A surface built mostly from helices, with charged side chains scattered among small nonpolar ones, poses a chemical problem: a binder has to cover the greasy patches without burying a charge that has no partner. Such a surface was the site here, on a ketosteroid isomerase-like protein from Geodermatophilus tzadiensis, and the binder was a nanobody.

The target sequence: MGLEQLVVDFFGRVRAGDRVGARALWAPDAVWHITGSHHLTGDHRIDAYLDLLGEWFRDHPDYRGEWVSSQSHGDDFVVVHARTTGGDRPGTATVLLVYRVADGLLQEGWALFADPRYPA

The starting nanobody: QVQLQESGGGLVQAGDSLRLSCAASGRNFIVVLMGWFRQAPGKEREFVAASGIYTSYADSVKGRFTISRNNAKNTVYLQMNSLKPEDTAVYYCVAYTLERNPRTGNNILREYWGQGTQVTVSS

Modelled complex:
């Protein structure tokens, strides 16, 4: 199983609304980081982050993410280039998603938005 | 490109069983996650079951539905037992793949949906 397949499985479960299945792919103490200077910026325990994602998709049914490309780096990182549309603003936004993997589980993740005020 | 072919829907009585199947076909892809959603008239689409690194079910179908997968055929099955009128919906197969862009060498996630198959459970 490649590192990128773990991330694809996670993405698919989030899109499917499979909260329990999505959580199972992360280590118990996993953390998600959102960079920038907006109201969601900060470090989130993975349970809190998954709750934020669920609320976001419920509140923004027009929100779309397009997976432009991905690469694995070494044995422990996956980088995803994505473009998003919908939600609270018109147009598209570029985001880089970085995942750290160890022991077959997602350990840590980062959302790096090209506009540091996004997703406001 | 990947295509999904669904089959197995129909009209049954409460308490009956049905088995849905969905096959993914195409070239140069890895199917990572396959699953099923359903949508009843006037309701939001809801998750039913998924098979990937782990198998998971919505609470409403646990113990009654079983998802299984034949990886050699890229085919997923949904065995639906003890059907209830509340299970009436259009059932959609979904697949999430990892595909390589031959021009750039980058990997791409794709999402594919089947056409849907009607399951109707009469009381």
């Amino acid at each position: 199983m490649g590192l990128e397949q773990l991330v694809v499985d996670f993405f698919g479960r989030v899109r499917a609304g499979d909260r329990v299945g999505a959580r199972a792919l992360w280590a118990p103490d996993a953390v998600w980081h959102i960079t920038g200077s907006h109201h969601l910026t900060g470090d989130h325990r993975i349970d809190a982050y998954l709750d934020l994602l669920g609320e976001w998709f419920r509140d923004h049914p027009d929100y779309r993410g397009e997976w432009v490309s991905s690469q694995s780096h070494g044995d422990d990182f996956v980088v995803v280039h994505a473009r998003t549309t919908g939600g609270d603003r018109p147009g598209t936004a570029t985001v880089l998603l970085v995942y750290r993997v160890a022991d077959g589980l997602l350990q840590e993740g980062w959302a790096l938005f090209a506009d540091p005020r996004y997703p406001a | 490109q990947v295509q999904l072919q669904e089959s197995g829907g129909g009209l049954v009585q409460a308490g009956d069983s049905l088995r849905l199947s969905c096959a993914a076909s195409g070239r140069n892809f890895i199917v990572v996650l396959m699953g099923w959603f359903r949508q009843a008239p006037g309701k939001e689409r809801e998750f039913v079951a998924a098979s990937g690194i782990y198998t998971s079910y919505a609470d409403s179908v646990k113990g009654r539905f079983t998802i299984s997968r034949n990886n050699a055929k890229n085919t997923v099955y949904l065995q639906m037992n003890s059907l209830k009128p509340e299970d009436t919906a259009v059932y959609y197969c979904v697949a999430y793949t990892l595909e390589r862009n031959p021009r750039t060498g980058n990997n791409i996630l794709r999402e594919y949906w089947g056409q849907g198959t009607q399951v109707t459970v009469s009381s």

All structures and binding effects described here were predicted by computation, not measured. Numbering runs sequentially along each chain, without an antibody scheme.

At the start, the binder's CDR1 lay against the target helix running from Gln5 to Arg13. CDR2 reached the target's Asp9, Arg13, Asp18 and Leu25, while CDR3 met Glu4, Val8 and the strand from Trp67 to Ser70. Substitutions were made in the binder, always on the best design so far.

In round 1, the binder bearing Glu111 to Thr was predicted to engage the target far less tightly than the starting design. This CDR3 glutamate had only grazed the target's Arg15, yet the variant had no reliable pose. Losing a negative charge near that arginine may have mattered more than the slight contact suggested.

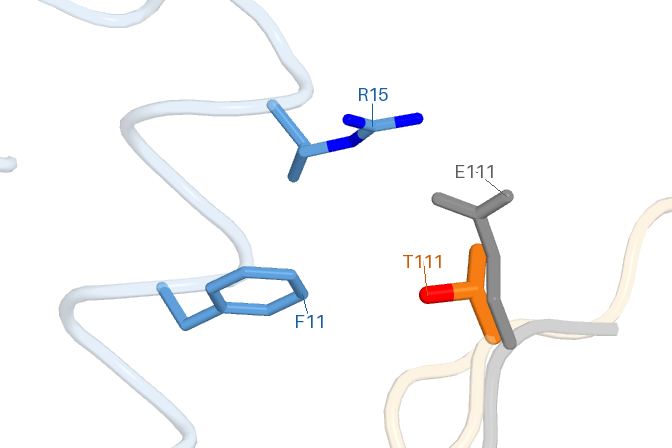
Glu111 to Thr, overlaid on the earlier pose near target Phe11 and Arg15, with the old side chain gray, the new one orange and target residues blue. In every panel, a dashed line is a polar contact in that particular model; the text counts only contacts that most of the models share.

Round 2 changed Ile53 to Arg in CDR2, and the prediction, in a word, was better. Arginine gave up packing against the target's Leu6 and Asp9 but kept Met1, Leu25 and a backbone hydrogen bond to Asp9. It also hydrogen-bonded to the backbone of Gly104, probably because its long stem could carry a polar tip beyond the nonpolar patch. Arg53 was carried forward.

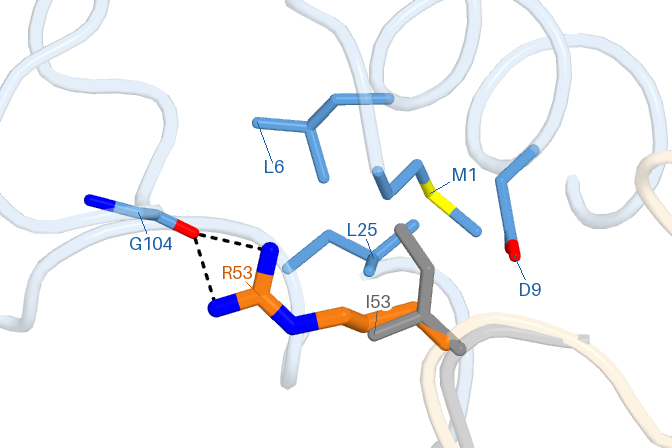
Ile53 to Arg among target Met1, Leu6, Asp9, Leu25 and Gly104.

Round 3 tried Leu33 to Arg, and predicted affinity sank far below that of the best design so far. The CDR1 leucine had rested on the target's Gly12 and Arg13; the variant could not be placed with confidence. Glycine leaves a helix surface exposed for close packing, which a long cation beside another arginine presumably could not supply.

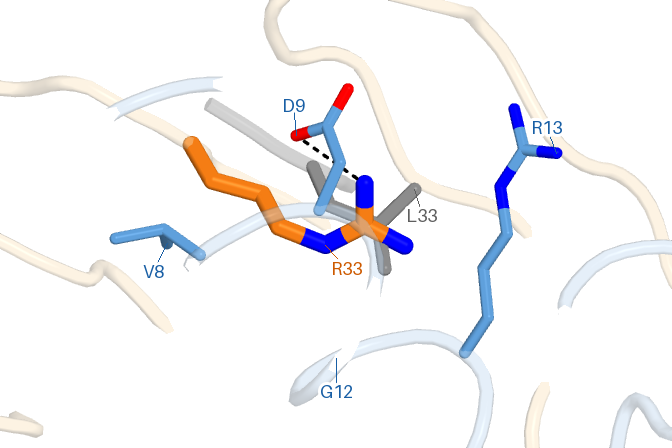
Leu33 to Arg beside target Val8, Asp9, Gly12 and Arg13.

Round 4 combined Ile30 to Trp with Arg53 to Leu, and the target was expected to be held much more weakly. Trp30 made fuller contact with the target's Gln5. Leu53 packed against Leu6 and Asp9 but lost Met1, Leu25 and the Gly104 hydrogen bond. Those losses were a plausible cause, although the tryptophan could not be cleared of blame.

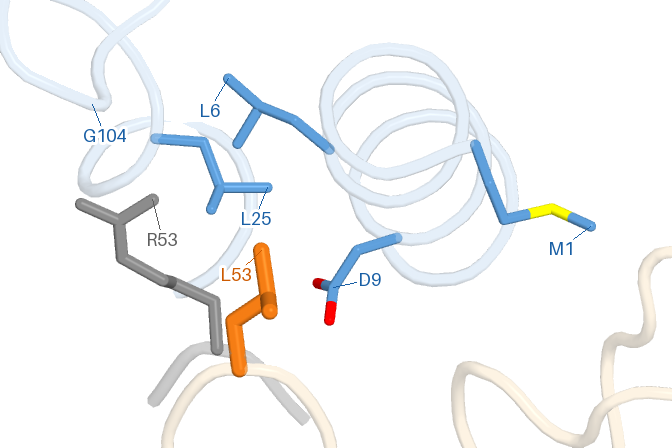
Arg53 to Leu among target Met1, Leu6, Asp9, Leu25 and Gly104.

With Ser56 to Thr, Asn106 to Gly and Ile108 to Val in round 5, the binder was modelled as binding more avidly than the best design so far. Thr56 preserved serine's hydrogen bonds to the target's Arg13 and Asp18. In CDR3, Gly106 gave up contact with Ser69, while Val108 settled against Trp67, which isoleucine had only brushed. A salt bridge from the binder's Glu111 to Arg15 was lost. Smaller residues may have let the loop seat better, but no substitution could be credited alone. All three were kept.

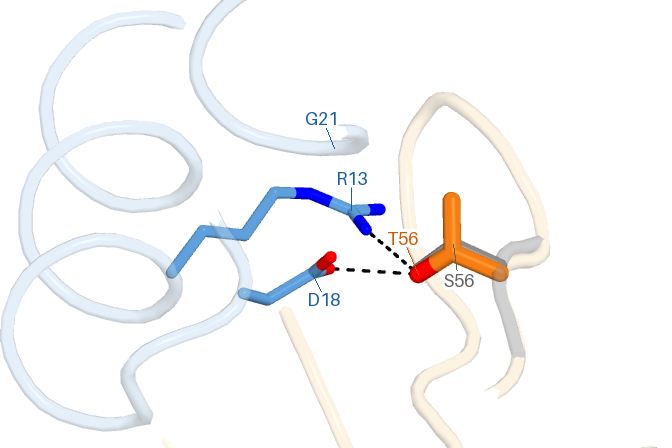
Ser56 to Thr near target Arg13, Asp18 and Gly21.

In round 6, Glu111 to Phe made the binder far inferior in predicted binding, and no dependable pose emerged. A large aromatic had now fared as poorly as a small polar residue, suggesting that the missing charge near the target's Arg15 mattered more than size.

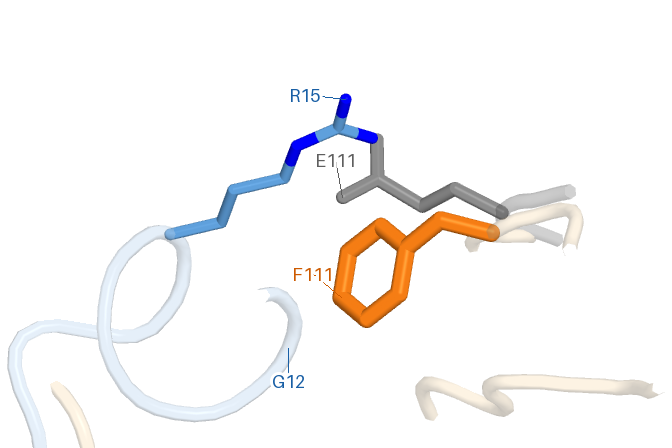
Glu111 to Phe, overlaid on the earlier pose near target Gly12 and Arg15.

The round 7 binder, bearing Leu98 to Tyr and Val108 to Leu, was predicted to engage the target much less tightly. Leu98 had lain against the target's Glu4 and Val8, and Val108 against Trp67. With both enlarged, the placement became uncertain, perhaps through crowding at either position.

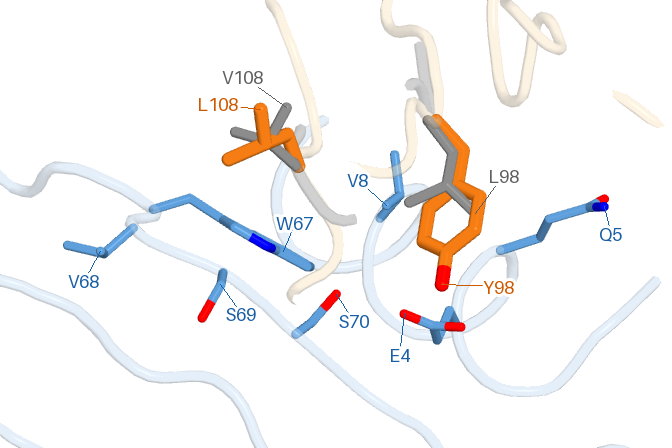
Leu98 to Tyr and Val108 to Leu, overlaid on the earlier pose near target Glu4, Val8 and Trp67.

Round 8 brought Arg53 to Gly, Tyr96 to Phe and Leu109 to Gly, and the computed verdict was far worse. The glycines removed side chains that had covered the target's Met1 and Leu25, and its Val8, Phe11 and Trp67. The binder adopted a different pose, with Phe96 leaving Gly12 and Arg15 for the target's Val98, Trp110 and Leu112. Too little may have remained to anchor the original arrangement.

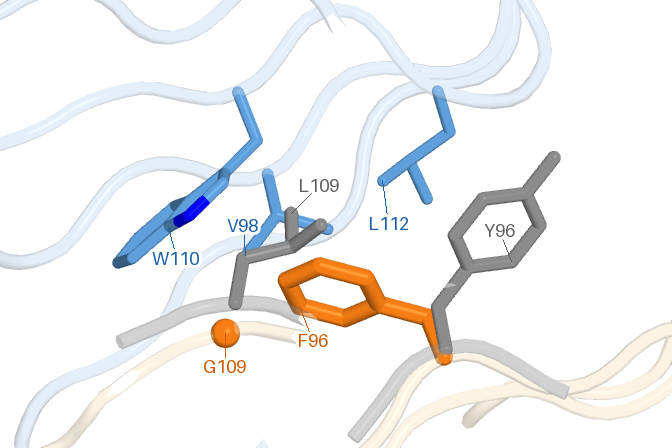
Tyr96 to Phe and Leu109 to Gly, with the old binder overlaid on the new pose by target Val98, Trp110 and Leu112.

Round 9 paired Leu33 to Lys with Tyr54 to Ile, and predicted affinity fell far below that of the best design so far. No trustworthy pose was found. Lysine again put a cation beside the target's Arg13, while isoleucine removed the ring that had covered Ala24 and Leu25; either could have been responsible.

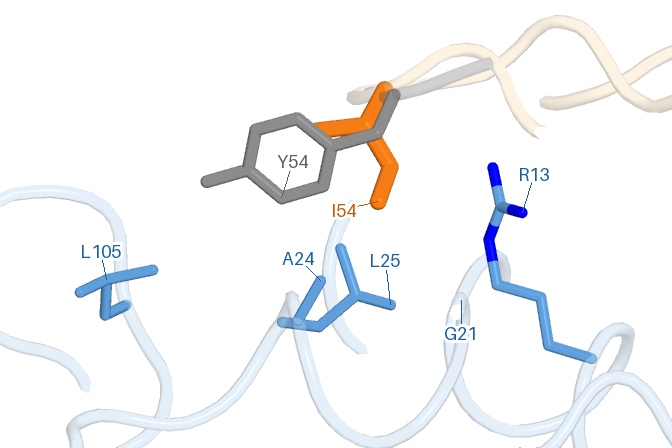
Tyr54 to Ile near target Arg13, Gly21, Ala24 and Leu25.

Had round 10's Leu109 to Arg been adopted, the target would have been held far more weakly, according to the model. Leucine had occupied the patch formed by the target's Val8, Phe11 and Trp67, and the variant had no settled pose. A bulky charged group was probably hard to bury there.

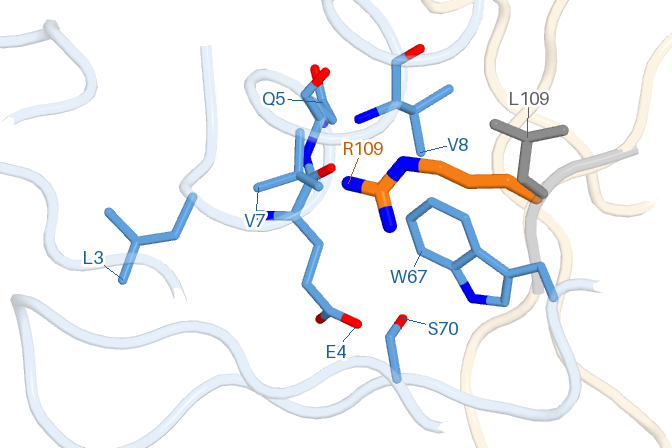
Leu109 to Arg, overlaid on the earlier pose near target Glu4, Val8 and Trp67.

With Leu33 to Asp in round 11, the binder was expected to bind much less avidly, and its position was again unresolved. An acid might have seemed a natural partner for the target's Arg13, but both signs of charge had now fared badly. The likelier need was nonpolar cover over Gly12.

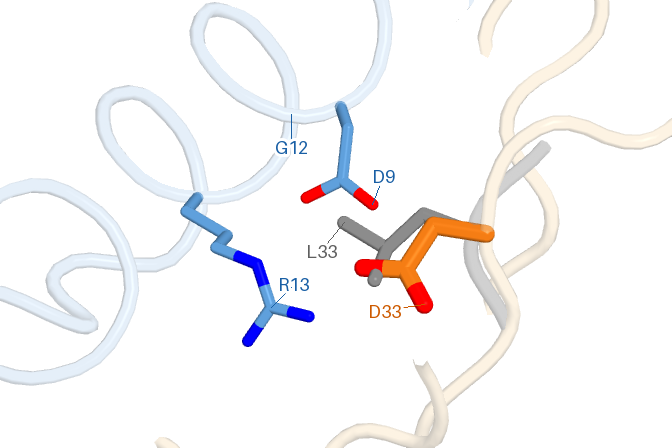
Leu33 to Asp, overlaid on the earlier pose near target Asp9, Gly12 and Arg13.

In round 12, Leu98 to Phe left the binder inferior to the best design so far in predicted binding. The ring kept the target's Glu4 and Val8 and added Gln5, but the binder's Asn107 stopped packing against Glu4. The extra bulk apparently gained one contact at a neighbor's expense.

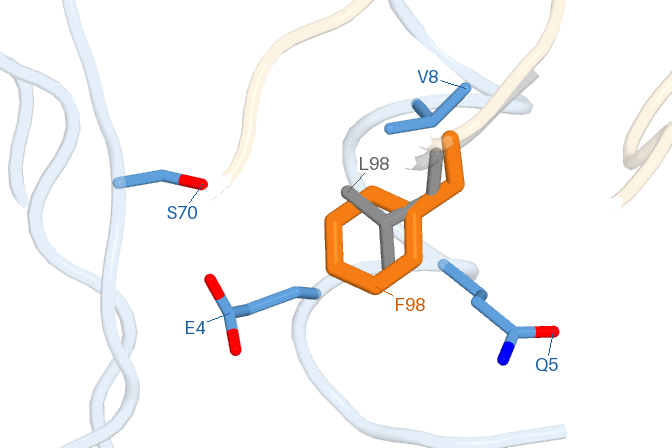
Leu98 to Phe against target Glu4, Gln5, Val8 and Ser70.

The round 13 binder, bearing Ser51 to Glu and Thr97 to Ile, was computed to engage the target less tightly. Glu51, like serine, only skimmed the target's Arg13, and Ile97 lost a faint contact with Val8. The Glu111 salt bridge returned, but Leu98 lost its packing on the target's Glu4, and Asn107 a backbone hydrogen bond to Ser70. The harm therefore seemed indirect, through a shift in CDR3.

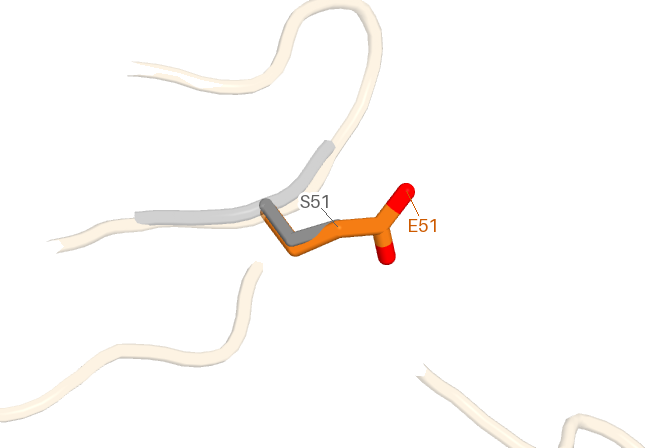
Ser51 to Glu, with no target residue close enough to be drawn.

Round 14 joined Tyr54 to His with Leu109 to Gln, and the one-word prediction was better. His54 retained the backbone hydrogen bond to the target's Arg13 and the packing on Ala24 and Leu25. It added contact with Arg13 and Gly21, including a hydrogen bond to the Gly21 backbone, which a compact polar ring is well suited to make. Gln109, uncharged unlike the earlier arginine, kept Val8 and Trp67 but lost Phe11. Elsewhere, Thr56 packed against Asp18 and Glu111 regained its salt bridge to Arg15. Both substitutions were carried forward, their separate contributions unknown.

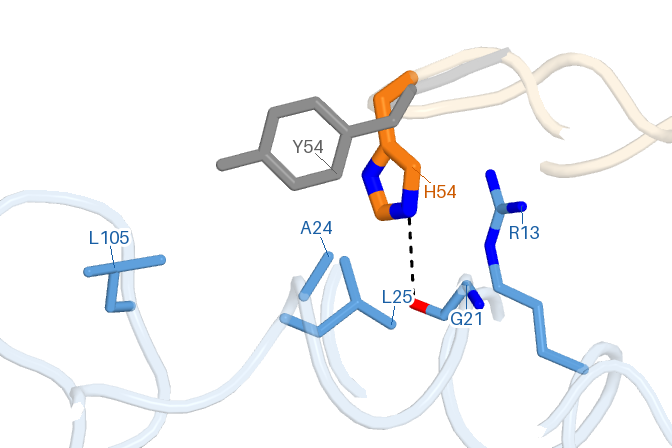
Tyr54 to His among target Arg13, Gly21, Ala24 and Leu25.

In round 15, the Asn101 to Asp variant's predicted affinity stayed about level with that of the best design so far. This CDR3 asparagine had scarcely reached the target's Val68, and aspartate made no consistent contact, so little seemed at stake. Asn101 remained.

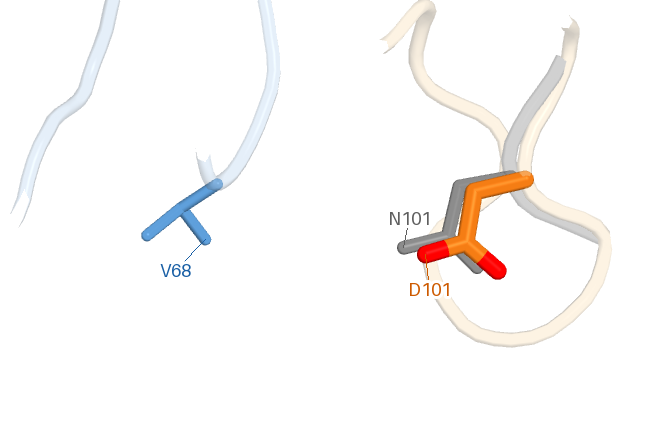
Asn101 to Asp near target Val68.

With round 16's Leu33 to Tyr and Leu98 to Gln, the target was expected to be held far more weakly. Tyr33 kept contact with the target's Arg13 but lost Gly12, and Gln98 traded packing on Glu4 and Val8 for a hydrogen bond to Gln5. One polar bond probably could not repay two disrupted leucine contacts.

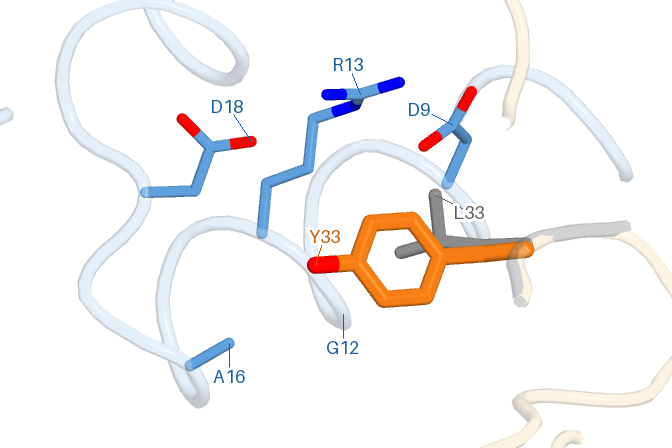
Leu33 to Tyr near target Asp9, Gly12, Arg13, Ala16 and Asp18.

The overall best was the round 14 design, carrying Arg53, His54, Thr56, Gly106, Val108 and Gln109. It had a confidently modelled interface and was predicted to bind far better than the start.

Its sequence: QVQLQESGGGLVQAGDSLRLSCAASGRNFIVVLMGWFRQAPGKEREFVAASGRHTTYADSVKGRFTISRNNAKNTVYLQMNSLKPEDTAVYYCVAYTLERNPRTGGNVQREYWGQGTQVTVSS

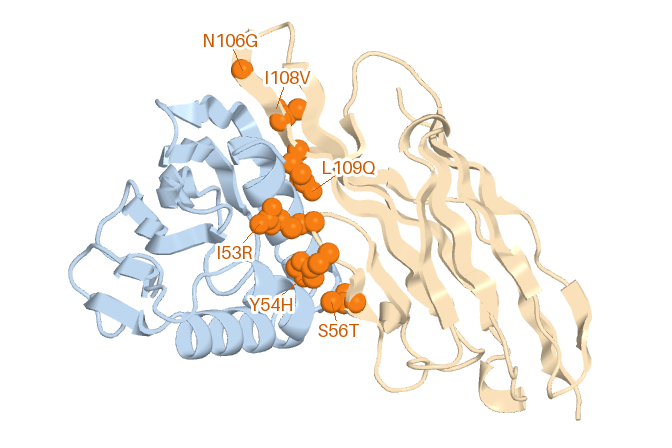
The final complex, with the target pale blue, the binder pale orange and side chains differing from the start as orange spheres.

For this target, the predictions favored compact nonpolar side chains against the first helix: the binder's Leu33 over Gly12 and Leu98 over Val8, supported by Val32 and Tyr96. In CDR2 they favored packing combined with hydrogen bonding, with Arg53 reaching the target's Gly104, His54 meeting Gly21, and a small hydroxyl residue at 56 bridging Arg13 and Asp18. In CDR3 they favored Asn107 bonded to the target's Glu4 and strand backbone, uncharged residues of moderate size at 108 and 109 against Trp67, and glutamate at 111 near Arg15. They argued against either charge at 33, aromatic bulk at 98, arginine at 109, removing the acid at 111, and stripping several anchoring side chains at once.